Nanobody edits against Cohnella general stress protein 26

A tryptophan on a helix is the most distinctive residue of this site on general stress protein 26 from Cohnella. The site also includes strand residues, histidines and several aspartates. Everything said here about binding comes from computed structures and predicted outcomes, not measurements.

Target: MSDLEKKLTETIGKYKFGAFATVHDGQPSLRYMRVFNDGLTILLATHRDTHKVDELKANPKASLLLGLEGRIWPGEIVEVQGEVAISTDEELKSEVWKGYFEKWLDGPQDPDYVILKLAPTLILYTEKDGEQQTWRPS

Starting nanobody: EVQLVESGGGLVQPGGSLRLSCAASGFTFRDYFMSWVRQAPGKGLEWIGRISNKGRTKYNPSLQSLVTISRDNSKNTLYLQMNSLRAEDTATYYCARLDFDTGGSPYWGQGTTVTVSS

Here is the predicted structure of the unmutated complex.
């Protein structure tokens, strides 16, 4: 894993929430979501009945914006563009599971619980000093 | 402005049935999970259940035989059907709009009061 990939993995892991965008008939649809990662792969927990899941089945392209959590002054900004695979893998669901999910789901084995795996095709990283870096898969 | 307005409360005899309604406005109702919660006099909040935007339900196990949650997305309305009511079902009933994706606080209605008494 390159030095940039290690830095991005660590930087993404610092932020708990991001703005997650999907496409519905050419229209962007956006919501805040709790964010997890495994390396550069973004993981988002959701319920299979949400409209974002339907949107991603029709068009897997998505974007995620991280940074500026509670700050007015510019800080780190990470924009991730990529494609989403919807996963029901039980080990992954257990790894991501949080106790507050029990309000919506019957545990990490609930068939309605799915993981959105965002595989990056482009990451745009703005460092605190304003320096910008671009990552693309090889 | 988001608004949730509960109705259908009132006095009902033990063993009776009642259907509560929650009229939603100011947001795209069909895109949200919705929930019912109640608070008996002098008690804490008790979760009744929730319904997904596609109609899939989950209930408090202690109440699931007594209640049915439904929605009509064409009327922007959430329903709570209650059967075989007992005095312990006396409470203020609230509907709530849920935000699963962030785990953020629900948006609450103002409540409707149900009294089960002879």
């Amino acid at each position: 894993m390159s030095d940039l990939e290690k830095k991005l993995t660590e930087t993404i892991g610092k932020y708990k929430f991001g703005a997650f965008a999907t496409v519905h008939d050419g229209q962007p649809s956006l919501r805040y979501m709790r964010v997890f990662n495994d390396g550069l792969t973004i993981l988002l927990a959701t319920h299979r009945d949400t409209h974002k899941v339907d949107e991603l089945k029709a068009n897997p392209k998505a974007s995620l914006l991280l940074g500026l959590e509670g700050r007015i002054w510019p800080g780190e900004i990470v924009e991730v563009q990529g494609e989403v695979a919807i996963s029901t893998d039980e080990e992954l669901k257990s790894e991501v599971w949080k106790g507050y999910f029990e309000k919506w789901l019957d545990g990490p084995q609930d068939p309605d619980y799915v993981i959105l795996k965002l595989a990056p095709t482009l990451i745009l990283y703005t460092e605190k000093d304003g320096e910008q870096q671009t990552w693309r898969p090889s | 402005e988001v608004q949730l307005v509960e109705s259908g409360g009132g006095l009902v005899q033990p063993g009776g049935s009642l259907r509560l309604s929650c009229a939603a406005s100011g947001f795209t109702f069909r895109d949200y999970f919705m929930s019912w919660v109640r608070q008996a006099p002098g008690k804490g909040l008790e979760w009744i259940g929730r319904i997904s935007n596609k109609g899939r339900t989950k209930y408090n196990p202690s109440l699931q035989s007594l209640v049915t949650i439904s929605r009509d997305n064409s009327k922007n309305t959430l329903y709570l059907q209650m059967n075989s009511l007992r005095a312990e079902d006396t409470a203020t009933y609230y509907c709530a709009r849920l935000d699963f994706d962030t785990g953020g606080s629900p948006y609450w209605g103002q409540g409707t009061t149900v009294t089960v008494s002879s």

Numbering runs sequentially along each chain, without an antibody scheme. Each round edits the reference, meaning the best nanobody so far, and is compared with it.

Round 1 makes F33Y and S52N. Binder F33, in CDR1, rests against target H47, T50 and that tryptophan, W104, while binder S52, in CDR2, hydrogen-bonds to target D49. The variant ranks worse and is dropped. It cannot be placed reliably, so crowding by the larger side chains is only a guess.

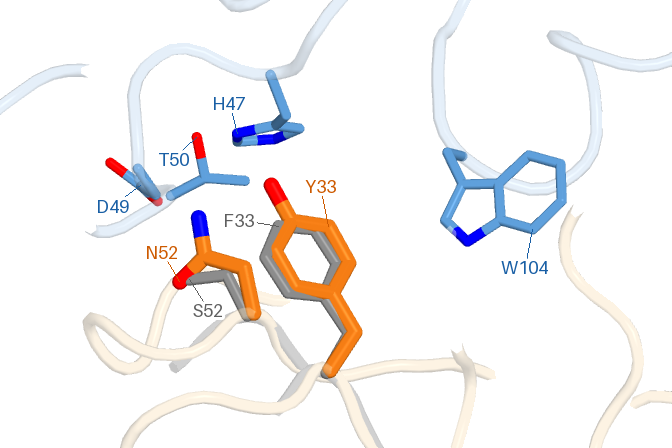
F33Y and S52N overlaid on the earlier pose, with old side chains gray, new ones orange and target H47, D49, T50 and W104 blue. Dashes in these pictures mark polar contacts in a single prediction; some don't hold up in repeat predictions, and the text doesn't count them.

Round 2 tries R30Q and F33S in CDR1, where R30's backbone hydrogen-bonds to target H51 and the F33 ring meets target H47, T50 and W104. This is a poorer predicted binder. Its pose is uncertain, but serine probably cannot replace the ring's packing.

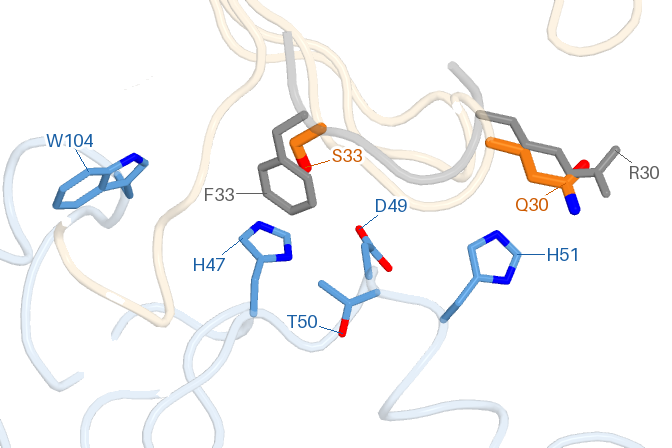
R30Q and F33S beside target H47, T50, H51 and W104.

Round 3 combines R50Y, S52I and R56K in CDR2. R50 lies against target W104 and hydrogen-bonds to its backbone, S52 bonds to target D49, and R56 forms salt bridges with target D49 and D112. The ranking hardly moves, and the reference stays. Tyrosine and lysine reproduce those W104 contacts and salt bridges, which may explain the tie, while isoleucine trades a hydrogen bond for contact with target H47.

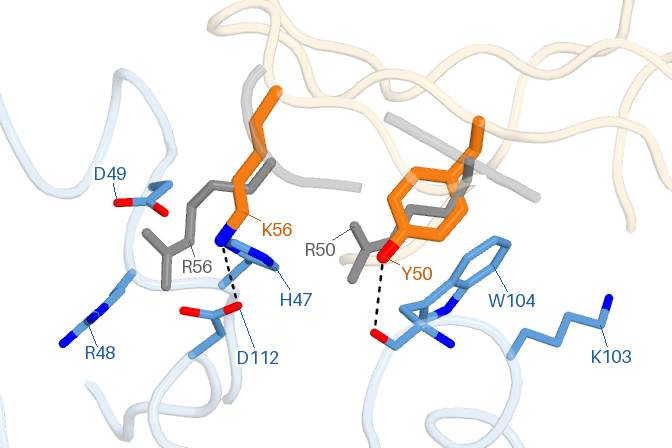
R50Y and R56K with target D49, W104 and D112.

Round 4 introduces R50N, S52K and D101Y. R50 and S52 engage target W104 and D49. D101, in CDR3, touches target M33, hydrogen-bonds to target T46 and the R34 backbone, and pairs with target K52. The variant comes out behind in the prediction. No dependable pose emerges, though losing the aspartate's charge pairing is a plausible cause.

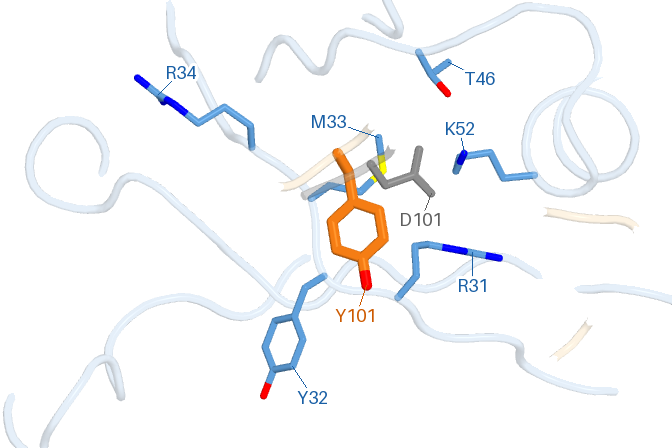
D101Y among target M33, R34, T46 and K52.

Round 5 makes F33S, R50L and T102H. F33 and R50 both contact target W104, and T102, in CDR3, leans on target Y32. Together the edits are expected to reduce affinity. The binding geometry is unresolved, and the missing phenyl ring is again a suspect.

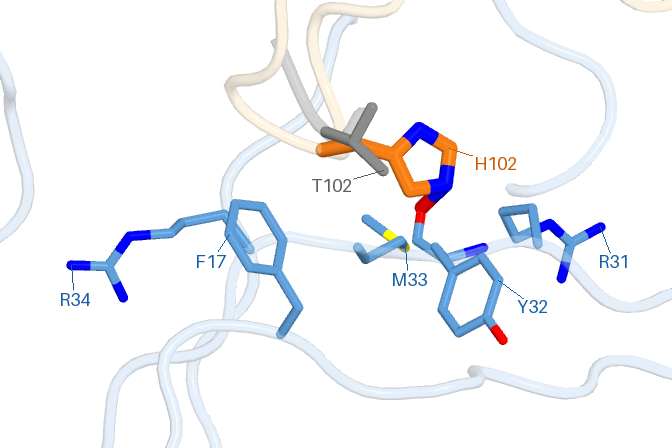
T102H near target F17, Y32 and M33.

Round 6 pairs F33Y with F100V. F33 meets target H47, T50 and W104, while F100, in CDR3, nestles among target T46, H47, F101, W104 and L105. The pair ranks worse. Without a trustworthy pose, the added hydroxyl and the smaller valine remain equally possible causes.

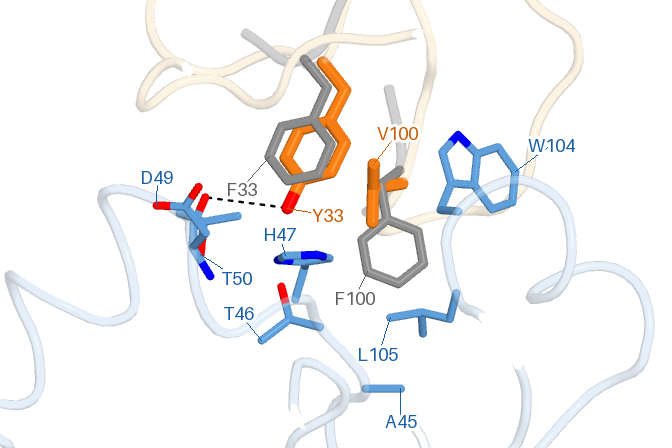
F33Y and F100V with target T46, H47, T50, W104 and L105.

Round 7 tries R50M and G103P. R50 holds target W104 by packing and a hydrogen bond, and G103, in CDR3, only grazes target Y100 and W104. The variant comes out ahead in the prediction and becomes the reference. Methionine keeps the tryptophan contact without the hydrogen bond, and proline reaches target F17. Nonpolar contact with these rings, or a stiffer CDR3, may account for the gain.

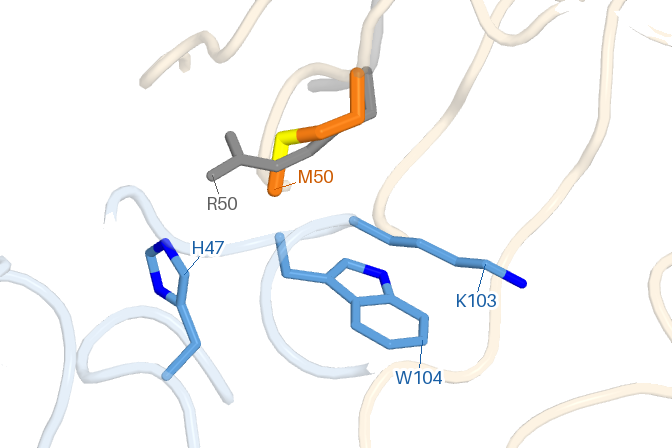
R50M beside target H47, K103 and W104.

Round 8 makes R56K, F100M and D101E. R56 pairs with target D49 and D112, F100 contacts target T46, H47, W104 and L105, and D101 links to target T46 and K52. The result is a poorer predicted binder, with no settled pose. Since R56K is tolerated in round 3, suspicion falls on CDR3, where glutamate may be too long for aspartate's partners.

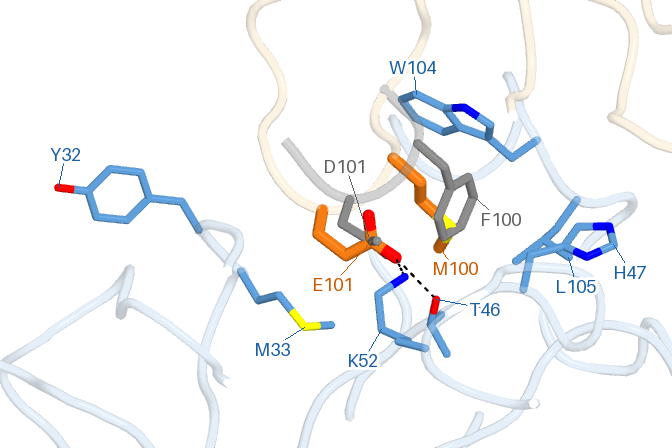
F100M and D101E among target T46, H47, K52 and W104.

Round 9 brings L98V and T102M to CDR3. L98 touches target W104, and T102 now hydrogen-bonds to the backbone of target Y32. The variant ranks about level and is not kept. Valine retains the tryptophan contact, while methionine lies against target F17 and Y32, perhaps offsetting the lost bond.

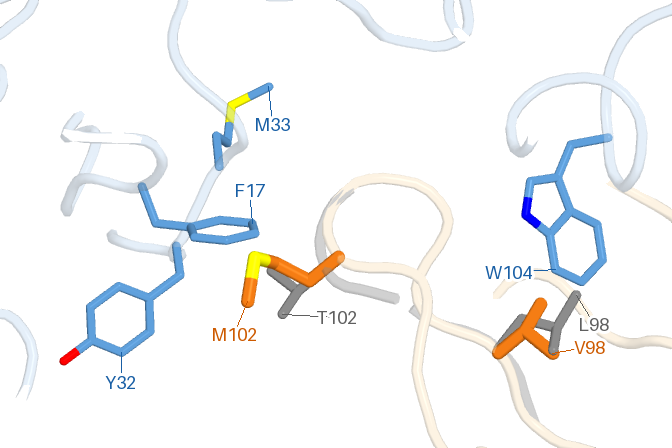
L98V and T102M with target F17, Y32 and W104.

Round 10 introduces N53E and L98D. N53, in CDR2, hydrogen-bonds to the backbone of target D49, and L98 rests on target W104. These edits are expected to enhance affinity, and both carry forward. E53 touches target T50 and bonds to the backbone and side chain of target H51. D98 forms a salt bridge with target K103 and a backbone hydrogen bond to target W104. Both acids find polar partners, so either could be responsible.

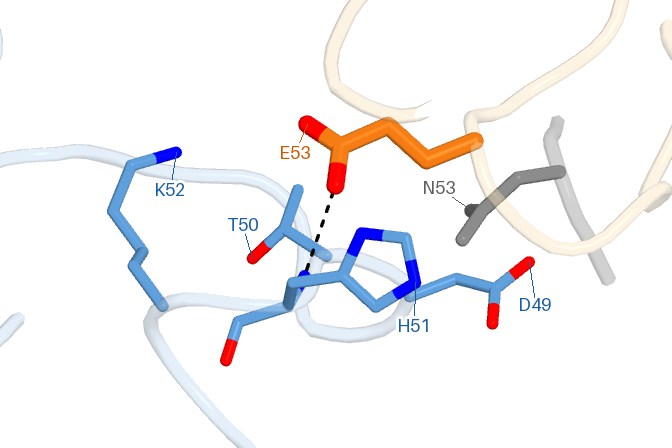
N53E beside target D49, T50, H51 and K52.

Round 11 makes K54Y, R56N and K58W in CDR2. K54 pairs with target D49 and D54, R56 with target D112, and K58 with target D106. The variant ranks far worse. It has no reliable placement, but removing these positive charges likely leaves the acidic surface unmatched.

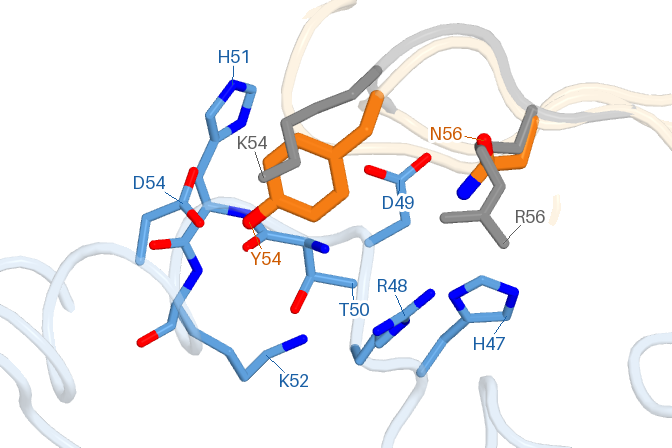
K54Y and R56N overlaid on the earlier pose, near target R48, D49 and D54.

Round 12 tries K54A, R56L and T102N. K54 and R56 hold the same salt bridges, and T102 just brushes target Y32. This design falls far behind in the prediction. A54 offers only a backbone hydrogen bond to target D49, while L56 and N102 scarcely reach the target. The lost salt bridges are the likeliest reason, even with binder K58 retained.

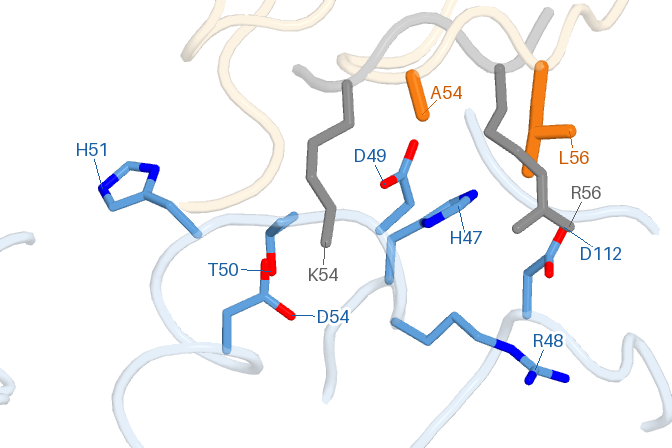
K54A and R56L with target D49, D54 and D112.

Round 13 combines R30D, M50W and P103L. R30 bonds to target H51, M50 touches target W104, and P103 meets target F17 and Y32. Predicted binding is essentially unchanged, so the reference stands. D30 makes no lasting contact, W50 adds target H47 and a bond to the backbone of target K103, and L103 keeps proline's partners. Gains and losses may cancel.

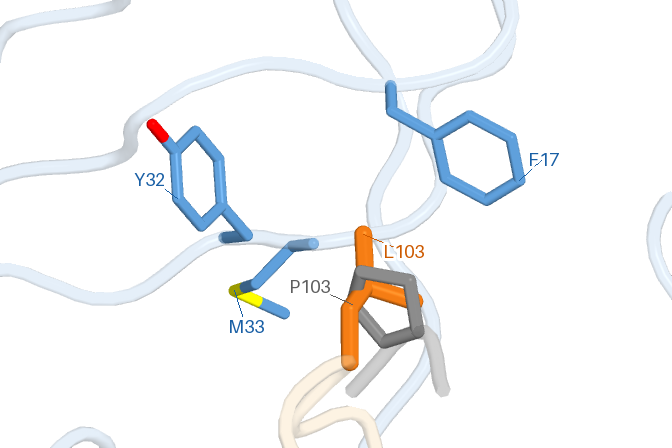
P103L near target F17, Y32 and M33.

Round 14 makes S52T, F100P and T102Q. S52 bonds to target D49, F100 sits among target A45, T46, H47, F101, W104 and L105, and T102 skims target Y32. The variant is a far better predicted binder and becomes the reference. T52 preserves serine's bond, and Q102 lies against target Y32 and bonds to its backbone. P100 touches only target W104, while binder P103 gains target Y100 and W104. Contacts alone do not explain so large a gain, but proline may favorably restrict the loop's shape.

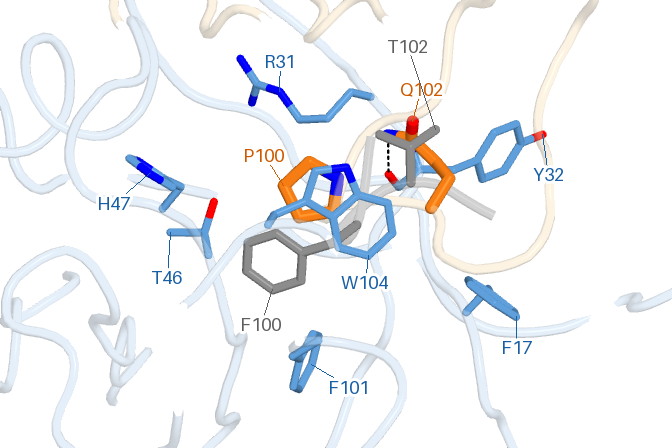
F100P and T102Q among target Y32, T46, H47, F101 and W104.

Round 15 tries P100F and S105M in CDR3. P100 rests on target W104, and S105 has no consistent target contact. The pair ranks far worse. Phenylalanine regains broad packing, but binder Q102 loses its bond to target Y32, and binder P103 leaves target W104. Since M105 also makes no steady contact, the reversion is the likelier cause, though it is not isolated.

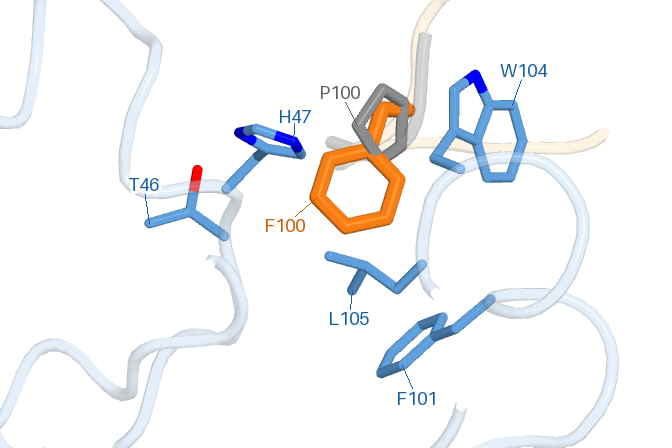
P100F with target T46, F101, W104 and L105.

The best design is that of round 14, carrying R50M, S52T, N53E, L98D, F100P, T102Q and G103P. It ranks far better than the start, and its interface is predicted with confidence.

Final nanobody: EVQLVESGGGLVQPGGSLRLSCAASGFTFRDYFMSWVRQAPGKGLEWIGMITEKGRTKYNPSLQSLVTISRDNSKNTLYLQMNSLRAEDTATYYCARDDPDQPGSPYWGQGTTVTVSS

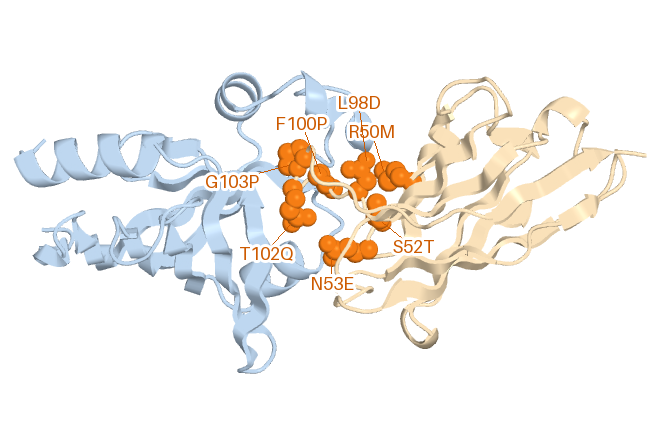
The final complex, with the target pale blue, the binder pale orange and side chains that differ from the start as orange spheres.

Because edits always come in groups, preferences at single positions are inferences. The predictions favor positive side chains at binder 54 and 56, and probably 58, facing target D54, D112 and D106. They favor acids elsewhere: binder E53 at target H51, binder D98 at target K103, and binder D101 at target T46 and K52. Around target W104 they favor binder F33, a side chain such as methionine at 50, and prolines at 100 and 103. Binder T52 and Q102 supply hydrogen bonds to target D49 and the Y32 backbone.

The predictions argue against removing the positive charges at binder 54 and 56 together, and against replacing binder F33 or D101, since every variant that does so ranks worse. They also caution against choosing bulk for its own sake: at binder 100, the design with compact proline comes out ahead of those with a more extensively packed phenylalanine.